This site on a DUF6848 domain-containing protein from Nitratidesulfovibrio posed a problem of mixed chemistry. Its largely helical surface set arginines and a lysine among aspartates, threonines and small nonpolar patches, so an antibody Fv had to accommodate both signs of charge while finding somewhere to pack.

Target sequence: MSTTPKHSDDDTSTPETGGYATFEHSWTDRWADTEVSVSYRFRRPTPTHIKRMQATAHRNPAQAARALILDVIHPDDRATFQSDAETYPGIVTTMSAALIKAVGLGDLGN

Starting Fv: VH: EVQLEQSGAELMKPGASVKISCKATGYTITDHMLEWIKQRPGHSLEWIGEIFAKLDVEYYNEKVKGKVTFTADASSNTAYMQLSSLTSEDSAVYYCARMADWEYYWGQGTTLTVSS VL: DIELTQSPATLSVTPGDSVSLSCRASQSIDKNLHWYQQKSHESPRLLIKYASTLVSGIPSRFSGSGSGTDFTLSINSVETEDFGVYFCQQDYDAPLTFGGGTKLDIK

Computed backbone of the complex, before any changes:
């Protein structure tokens, strides 16, 4: 595959450096009979991000999950995620669970 | 153009309360995480805490437990930090800042002087 | 809390010199280390984020390196506008913390 190296001096606006990973999810929307796919880039959650989420979770778990996602989502993907979540609110749960699982928290033995 | 404009300098007596404002231009302040930072003369910067008002997220440094309260008003696009029971240790410059990925805007600072 | 130790506390140089400023974290913070410049009576200005990513609008003579516990801010050929105080800041684990600063002075 051809290389696409970043030009250090001219590419200061791109946020790709620092370890974004792509998380994808697709499903069938049975009411619209369509295949839906979403893809977002997230930074690795840090202890700060987990502490923020935990501080809110017992008060409002849905907002805690959304806050985690918005804390680590790539800036260019933020508006798309928010729009997608208005149509498909379940992606908030799906993406927050995927992020938590990716840093070592998941269903034990399942 | 994104800007954070803070309220002017305050001269207060011990025991009083003060409310410092941070008005955003160029974006909706309640839609993003906002940080509050303290800097005493001759000291480094100290994180006070943060608010994401739309999501009802607030997180305070344990060192300021019970002293600081964050609020925000969407209609005026303004965030506030209230400090209570002021002491001379509260004399500092206070900043509001948006410090998230690729979005790094600081207010100009608000100087608070607490003297008897 | 994660302590950030900056050295040296003061660095006196002549314009045109190249310098390196150190920040050491008390535990690994991966690349979650950011560098600010603060001039007298001004708010901090972000220079480098995530250890090595130059912020848009910052001169290319500034660069950052490091990961884990040891981080370096480098200024290639210091200019008179570069004098001031430099802070490192981590956001790996709350509370967010700052280093004590390095003052860059004219010799």
């Amino acid at each position: 595959m051809s290389t696409t190296p970043k030009h250090s001096d001219d590419d200061t606006s791109t946020p790709e450096t620092g370890g974004y990973a792509t998380f994808e999810h697709s499903w069938t929307d049975r009411w619209a009979d369509t295949e839906v796919s979403v893809s977002y880039r997230f930074r690795r959650p840090t202890p700060t991000h987990i502490k923020r989420m935990q501080a809110t979770a017992h008060r409002n778990p849905a907002q805690a999950a959304r806050a985690l996602i918005l804390d680590v989502i790539h800036p260019d993907d933020r508006a798309t995620f928010q729009s997608d979540a208005e149509t498909y609110p379940g992606i908030v749960t799906t993406m927050s669970a995927a992020l938590i699982k990716a840093v070592g928290l998941g269903d034990l033995g399942n | 153009e994104v800007q954070l404009e803070q309220s002017g300098a305050e001269l207060m007596k011990p025991g009083a309360s003060v409310k410092i404002s941070c008005k955003a231009t160029g974006y909706t302040i309640t839609d993003h995480m906002l940080e509050w930072i303290k800097q005493r003369p001759g000291h480094s910067l100290e994180w006070i805490g943060e608010i994401f008002a739309k999501l009802d997220v607030e997180y305070y440094n344990e060192k300021v437990k019970g002293k600081v309260t964050f609020t925000a008003d969407a209609s005026s696009n303004t965030a506030y930090m209230q400090l209570s029971s002021l002491t001379s240790e509260d004399s500092a410059v206070y900043y509001c800042a948006r410090m998230a990925d690729w979005e790094y805007y600081w207010g100009q600072g608000t100087t608070l002087t607490v003297s008897s | 809390d994660i302590e950030l130790t900056q050295s040296p506390a003061t660095l006196s140089v002549t314009p045109g010199d190249s310098v390196s400023l150190s920040c050491r974290a008390s535990q690994s913070i991966d690349k979650n280390l950011h560098w600010y410049q603060q001039k007298s009576h001004e708010s901090p200005r972000l220079l480098i984020k995530y250890a090595s990513t130059l912020v848009s609008g910052i001169p290319s003579r500034f660069s950052g390196s490091g990961s884990g516990t040891d981080f370096t801010l480098s200024i290639n050929s210091v200019e008179t506008e570069d004098f001031g105080v430099y802070f490192c800041q981590q956001d790996y684990d709350a509370p967010l913390t700052f280093g004590g600063g390095t003052k860059l002075d004219i010799k």

All structures here were modeled, and every effect on binding should be read as a prediction. Numbering is sequential along each chain. Binder residues are marked VH or VL, and unmarked residues belong to the target. Each candidate was made from, and compared with, the reference: the best design up to that point.

## Candidate 1

With VH M33G and VL Y50W, the Fv was expected to bind more weakly than the starting design. VH M33 in CDR-H1 had packed against R52, and VL Y50 in CDR-L2 against R43. Glycine removed one packing surface and tryptophan enlarged the other, but no reliable pose emerged to show which mattered.

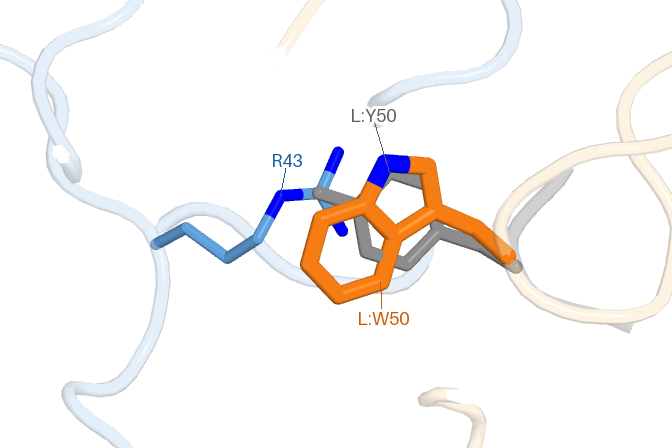
VL Y50W beside R43, with the old side chain gray, the new one orange and target residues blue. These views use one predicted model apiece and draw its polar contacts as dashes; some don't hold up in repeat predictions, and the text doesn't count them.

## Candidate 2

The affinity of the VH D31S and VH W102R variant was estimated to be higher than that of the reference. VH S31 kept the backbone hydrogen bond to R78. In CDR-H3, VH W102 had rested on P15 and P75; arginine retained P75 and added a salt bridge to D76. That pairing may have outweighed a new approach of VH R98 to the like-charged R78, though neither substitution was tested alone. Both were carried forward.

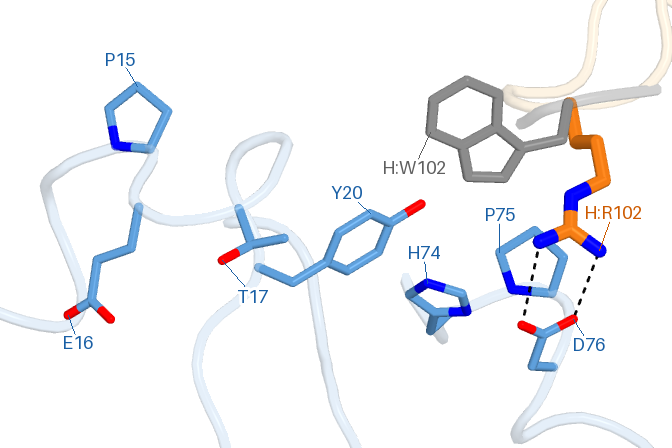
VH W102R with nearby target residues, including P15, P75 and D76.

## Candidate 3

The computed effect of VH M33W with VL A94I was little change in binding. Tryptophan still packed on R52, while VL I94 in CDR-L3 kept the backbone hydrogen bond to T48 but not to K51. The pose shifted, gaining CDR-H2 contacts with K51, A55 and T56 and losing CDR-H1 hydrogen bonds to R78, perhaps an even trade. The reference stayed.

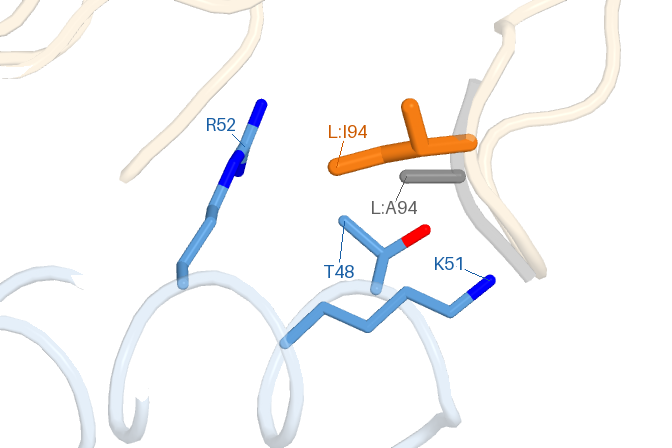
VL A94I beside T48, K51 and R52.

## Candidate 4

Together, VH L55E, VL D91G, VL Y92I and VL L96Q sharply lowered predicted affinity. VH L55 in CDR-H2 had packed on Q63, R66 and A67. In CDR-L3, VL D91 and VL Y92 had hydrogen-bonded to T48, the tyrosine also covering T46 and P47, while VL L96 only grazed T48. The variant could not be placed confidently, possibly because both patches were disturbed at once.

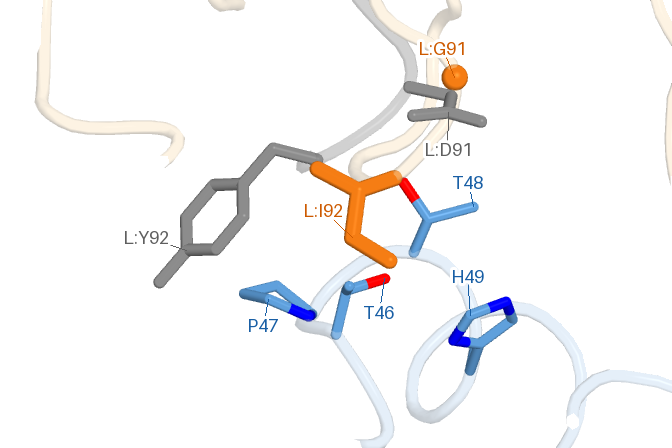
VL Y92I and VL D91G near T46, P47, T48 and H49, with the variant laid onto the earlier pose.

## Candidate 5

The Fv carrying VH M33L was predicted to outperform the reference. Leucine packed on R52 as methionine had, VH V57 joined it there, and VH R98 no longer sat close to R78. A less flexible, branched side chain may have seated better against the arginine's aliphatic stem. This became the reference.

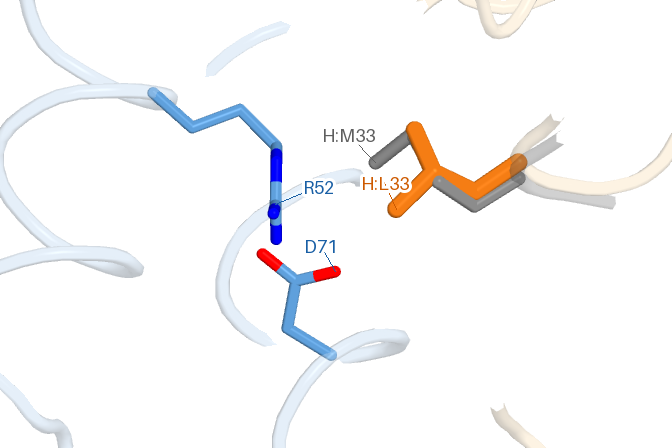
VH M33L beside R52 and D71.

## Candidate 6

One would expect VH S31D with VL A94I to bind more weakly than the reference. The restored aspartate scarcely reached R78, where serine had made a backbone hydrogen bond. VL I94 packed on K51 instead of hydrogen-bonding to it. In the shifted pose, VH E35 gained a salt bridge to R52, but VH V57 left R52 and VH R102 lost D76, which may have cost more.

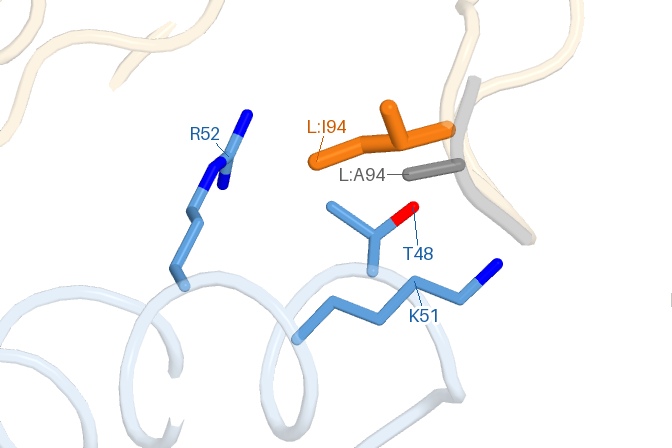
VL A94I with T48, K51 and R52.

## Candidate 7

With VH L33W and VH Y59S, affinity was estimated to fall below that of the reference. Tryptophan packed on R52 and T56, but serine gave up the CDR-H2 tyrosine's packing on K51, R52 and A55. The pose moved, and new contacts, including a salt bridge from VH E35 to R52, apparently did not repay that loss and others at R66 and R78.

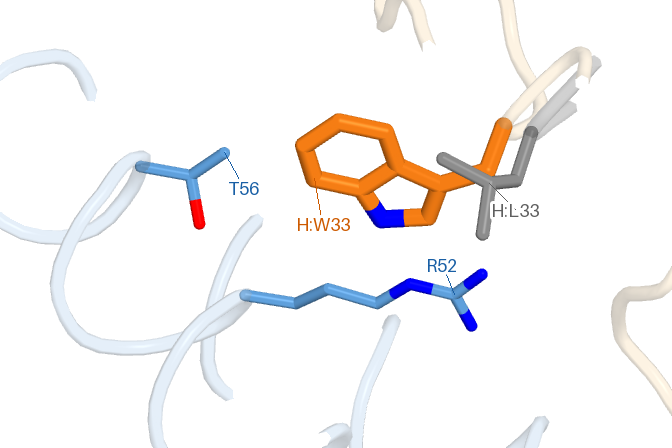
VH L33W beside R52 and T56, with the old binder laid onto the new pose.

## Candidate 8

Together, VH L33W, VH F52N, VH Y59S and VH A100G were predicted to strengthen binding. VH W33 packed on R52 and hydrogen-bonded to D71, suiting an indole's flat face and NH donor. In the shifted pose, VH E35 paired with R52 and VH S31 let go of R78. None of the other three new residues made steady contact, although VH F52 had packed on L70.

Compared with candidate 7, only VH F52N and VH A100G were new, so one or both made the difference, perhaps by giving the indole room to reach D71. All four were carried forward.

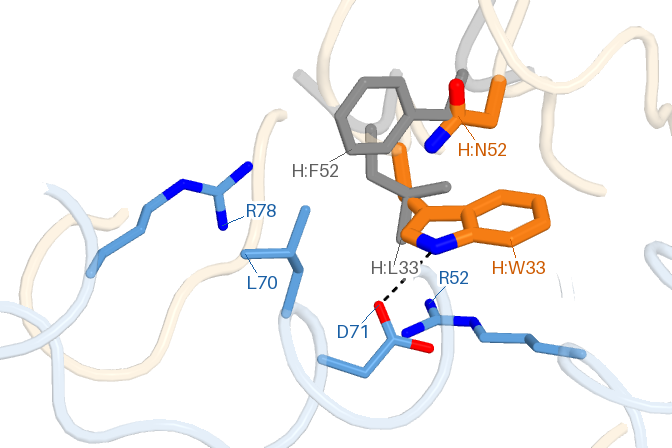
VH L33W and VH F52N with R52, L70, D71 and R78.

## Candidate 9

Combining VH W33Y, VH M99Y, VH R102W and VL N32Y cut predicted affinity steeply. The substitutions removed the partners of D71 and D76 and put aromatic bulk at VH 99 and VL 32, which had made little or no contact. Either could have hurt, but the pose was too uncertain to tell.

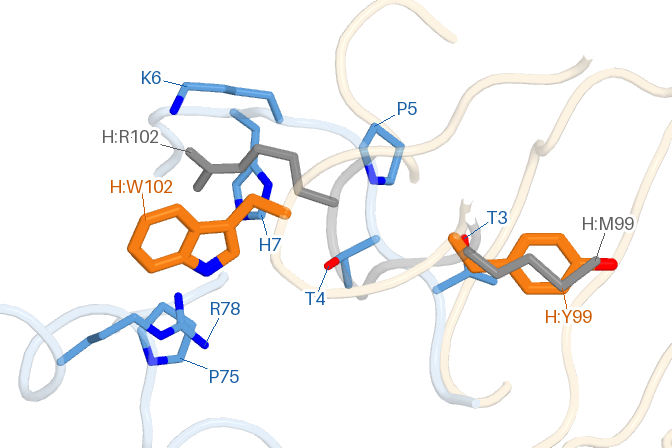
VH R102W and VH M99Y with P75, R78 and target residues T3 to H7.

## Candidate 10

The Fv carrying VH W33D and VH V57R was predicted to fall far short of the reference. The pose shifted, and aspartate formed a salt bridge with R52 but replaced the indole's packing and sat near the negative D71. VH R57, replacing a valine that had packed on A55 and T56, brought positive charge close to R52. The like-charge pairs plausibly outweighed the new bridge.

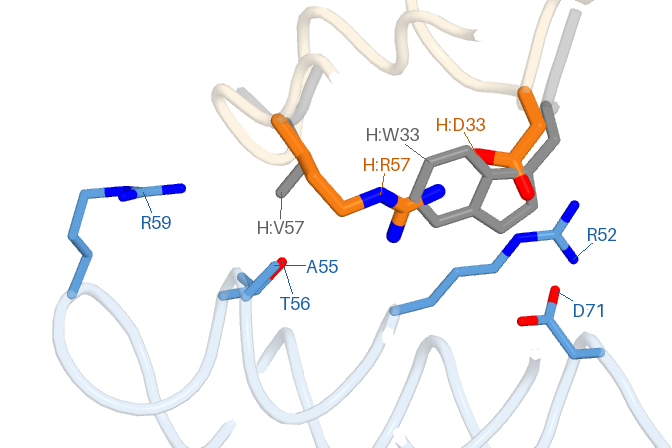
VH V57R and VH W33D with R52, A55, T56, R59 and D71.

## Candidate 11

With VH V57H, VH D101E, VL D93T and VL A94P, the Fv was expected to bind far more weakly. Histidine preserved the packing on A55 and T56. The longer glutamate in CDR-H3, however, lost the aspartate's hydrogen bond to Y20 and salt bridge to R43. VL T93 lost the salt bridge to K51, and VL P94, lacking a backbone NH, packed on T48 and K51 without hydrogen bonds. The pose shifted and VH W33 lost D71, so the cost was probably shared.

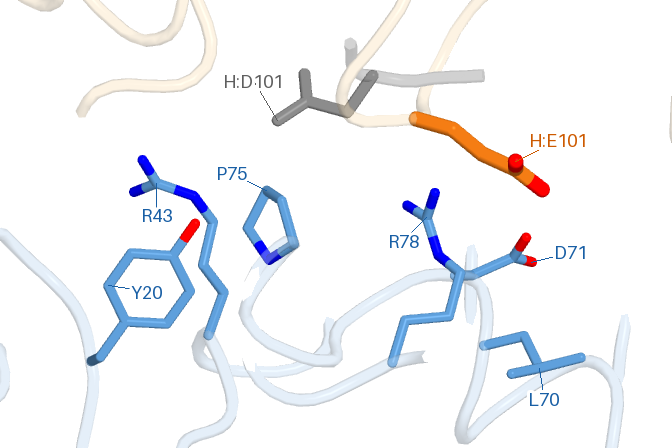
VH D101E with nearby target residues, including Y20, R43, D71 and R78.

## Candidate 12

Affinity with VH E35W, VH V57Q, VL N32T and VL D93L was estimated to be far below that of the reference. The acids that had paired with R52 and K51 became hydrophobic, and the valine on A55 and T56 became polar; VL N32 had only brushed T46. Lost charge pairing was a plausible cause, but no dependable pose was available to support it.

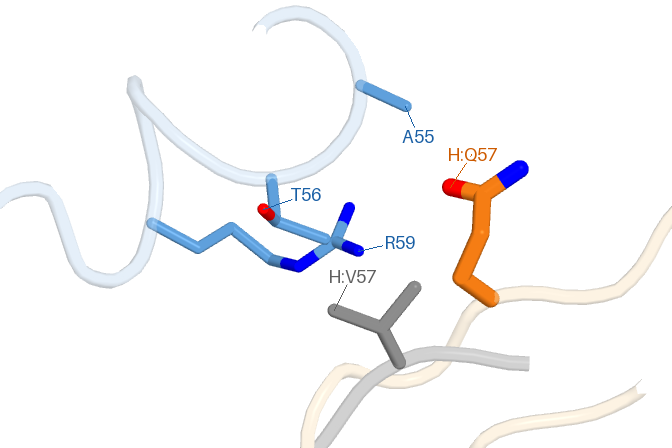
VH V57Q beside A55, T56 and R59.

## Candidate 13

On its own, VL A94I was predicted to leave binding about the same. Isoleucine kept the backbone hydrogen bond to T48 and traded the one to K51 for packing on both residues. This tolerance hinted that VH S31D had been the liability in candidate 6, though the background differed. VL A94 was retained.

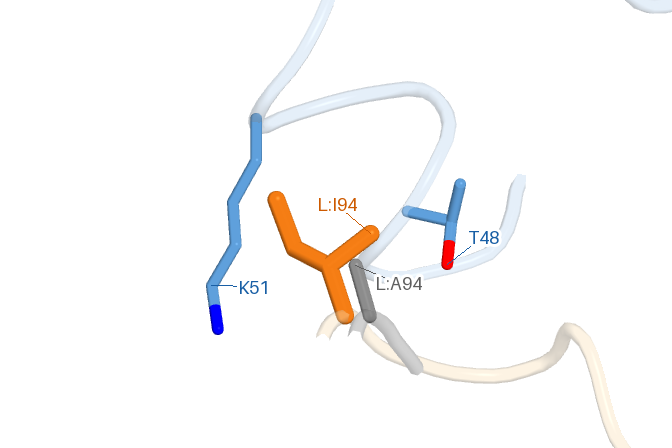
VL A94I beside T48 and K51.

## Candidate 14

Together, VH W33Y and VL Y92L greatly reduced predicted affinity. VH Y33 still packed on R52 but missed D71. VL L92 preserved most of the tyrosine's contacts, losing the backbone hydrogen bond to T46. As the pose shifted, VH L55 left T56 and VH D101 left P75. The lost hydrogen bonds may have helped set the orientation, but the substitutions could not be separated.

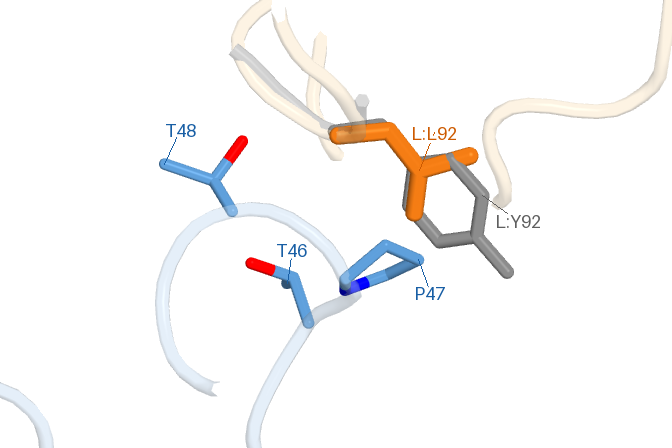
VL Y92L beside T46, P47 and T48, with the old binder laid onto the new pose.

## Candidate 15

The Fv carrying VH L55Q was predicted to underperform the reference by a wide margin. Leucine had packed across T56, Q63 and A67, whereas glutamine touched only A67. This helical patch seemed to need a branched nonpolar surface, which an amide could not supply.

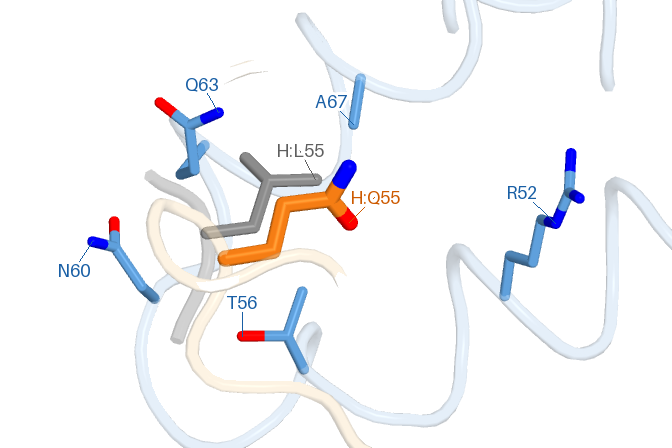
VH L55Q with R52, T56, N60, Q63 and A67.

## Candidate 16

One would expect the VH E50Q variant to bind much more weakly than the reference. Its CDR-H2 salt bridge to R52 became a neutral hydrogen bond. Since glutamine is nearly the same shape as glutamate, the charge itself appeared to matter.

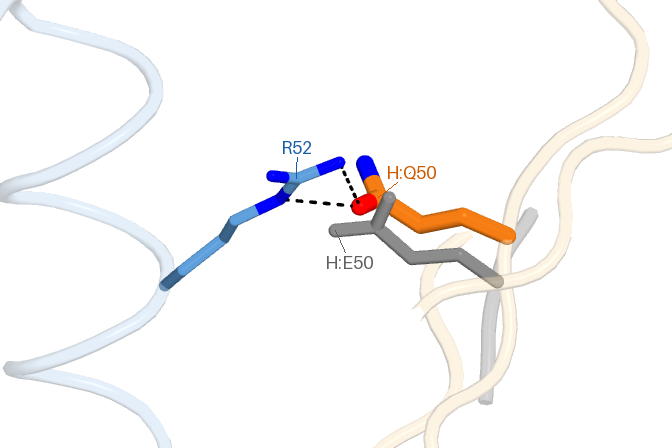
VH E50Q beside R52.

## Candidate 17

The VL Y50D variant's affinity was estimated to be far lower than that of the reference. Tyrosine had both packed on and hydrogen-bonded to R43; aspartate, despite its complementary charge, hardly reached it. The pose shifted, and CDR-H3 lost the VH D101 packing on P75 and the VH R102 bridge to D76. The ring's reach and surface probably mattered more than charge.

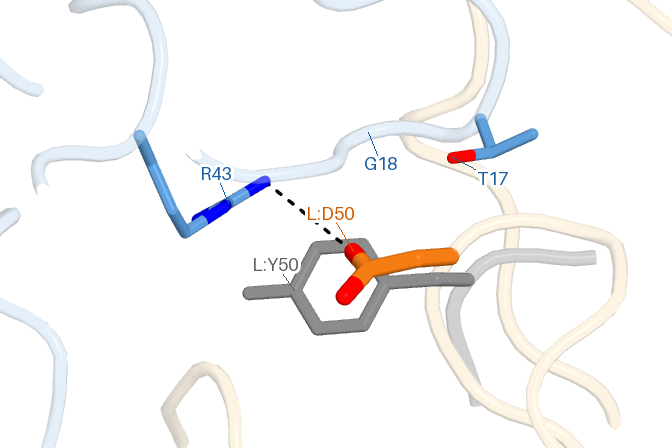
VL Y50D with T17, G18 and R43.

## What the predictions favor

Candidate 8 was the best design overall, with a confidently modeled interface and far better predicted binding than the start. It carried VH D31S, M33W, F52N, Y59S, A100G and W102R, with VL unchanged.

Final Fv: VH: EVQLEQSGAELMKPGASVKISCKATGYTITSHWLEWIKQRPGHSLEWIGEINAKLDVESYNEKVKGKVTFTADASSNTAYMQLSSLTSEDSAVYYCARMGDREYYWGQGTTLTVSS VL: DIELTQSPATLSVTPGDSVSLSCRASQSIDKNLHWYQQKSHESPRLLIKYASTLVSGIPSRFSGSGSGTDFTLSINSVETEDFGVYFCQQDYDAPLTFGGGTKLDIK

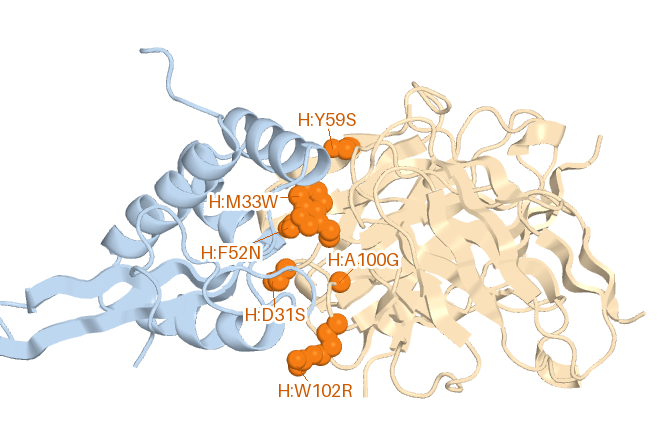
The whole final complex, with the target pale blue, the binder pale orange and side chains that differ from the start as orange spheres.

The predictions favored surrounding R52 with acids at VH 35 and VH 50 and a tryptophan at VH 33 that also reached D71. That tryptophan was part of a gain only alongside VH N52 and VH G100. Single substitutions gave the clearest support for a negative charge at VH 50, a nonpolar leucine at VH 55 and a tyrosine at VL 50 against R43.

The remaining positions had less direct support. VH V57 covered A55 and T56, and charges paired VH D56 with R59, VH D101 with R43, VH R102 with D76 and VL D93 with K51. VL 91 to 94 held the stretch from T46 to K51 largely through backbone hydrogen bonds, with VL Y92 packing on T46 and P47 and room for alanine or isoleucine at VL 94.

The models argued against neutralizing the acids at R52, placing like charges near R52 or D71, making VH 55 polar, and exchanging a well-packed aromatic ring for a short acid simply because an arginine lay nearby.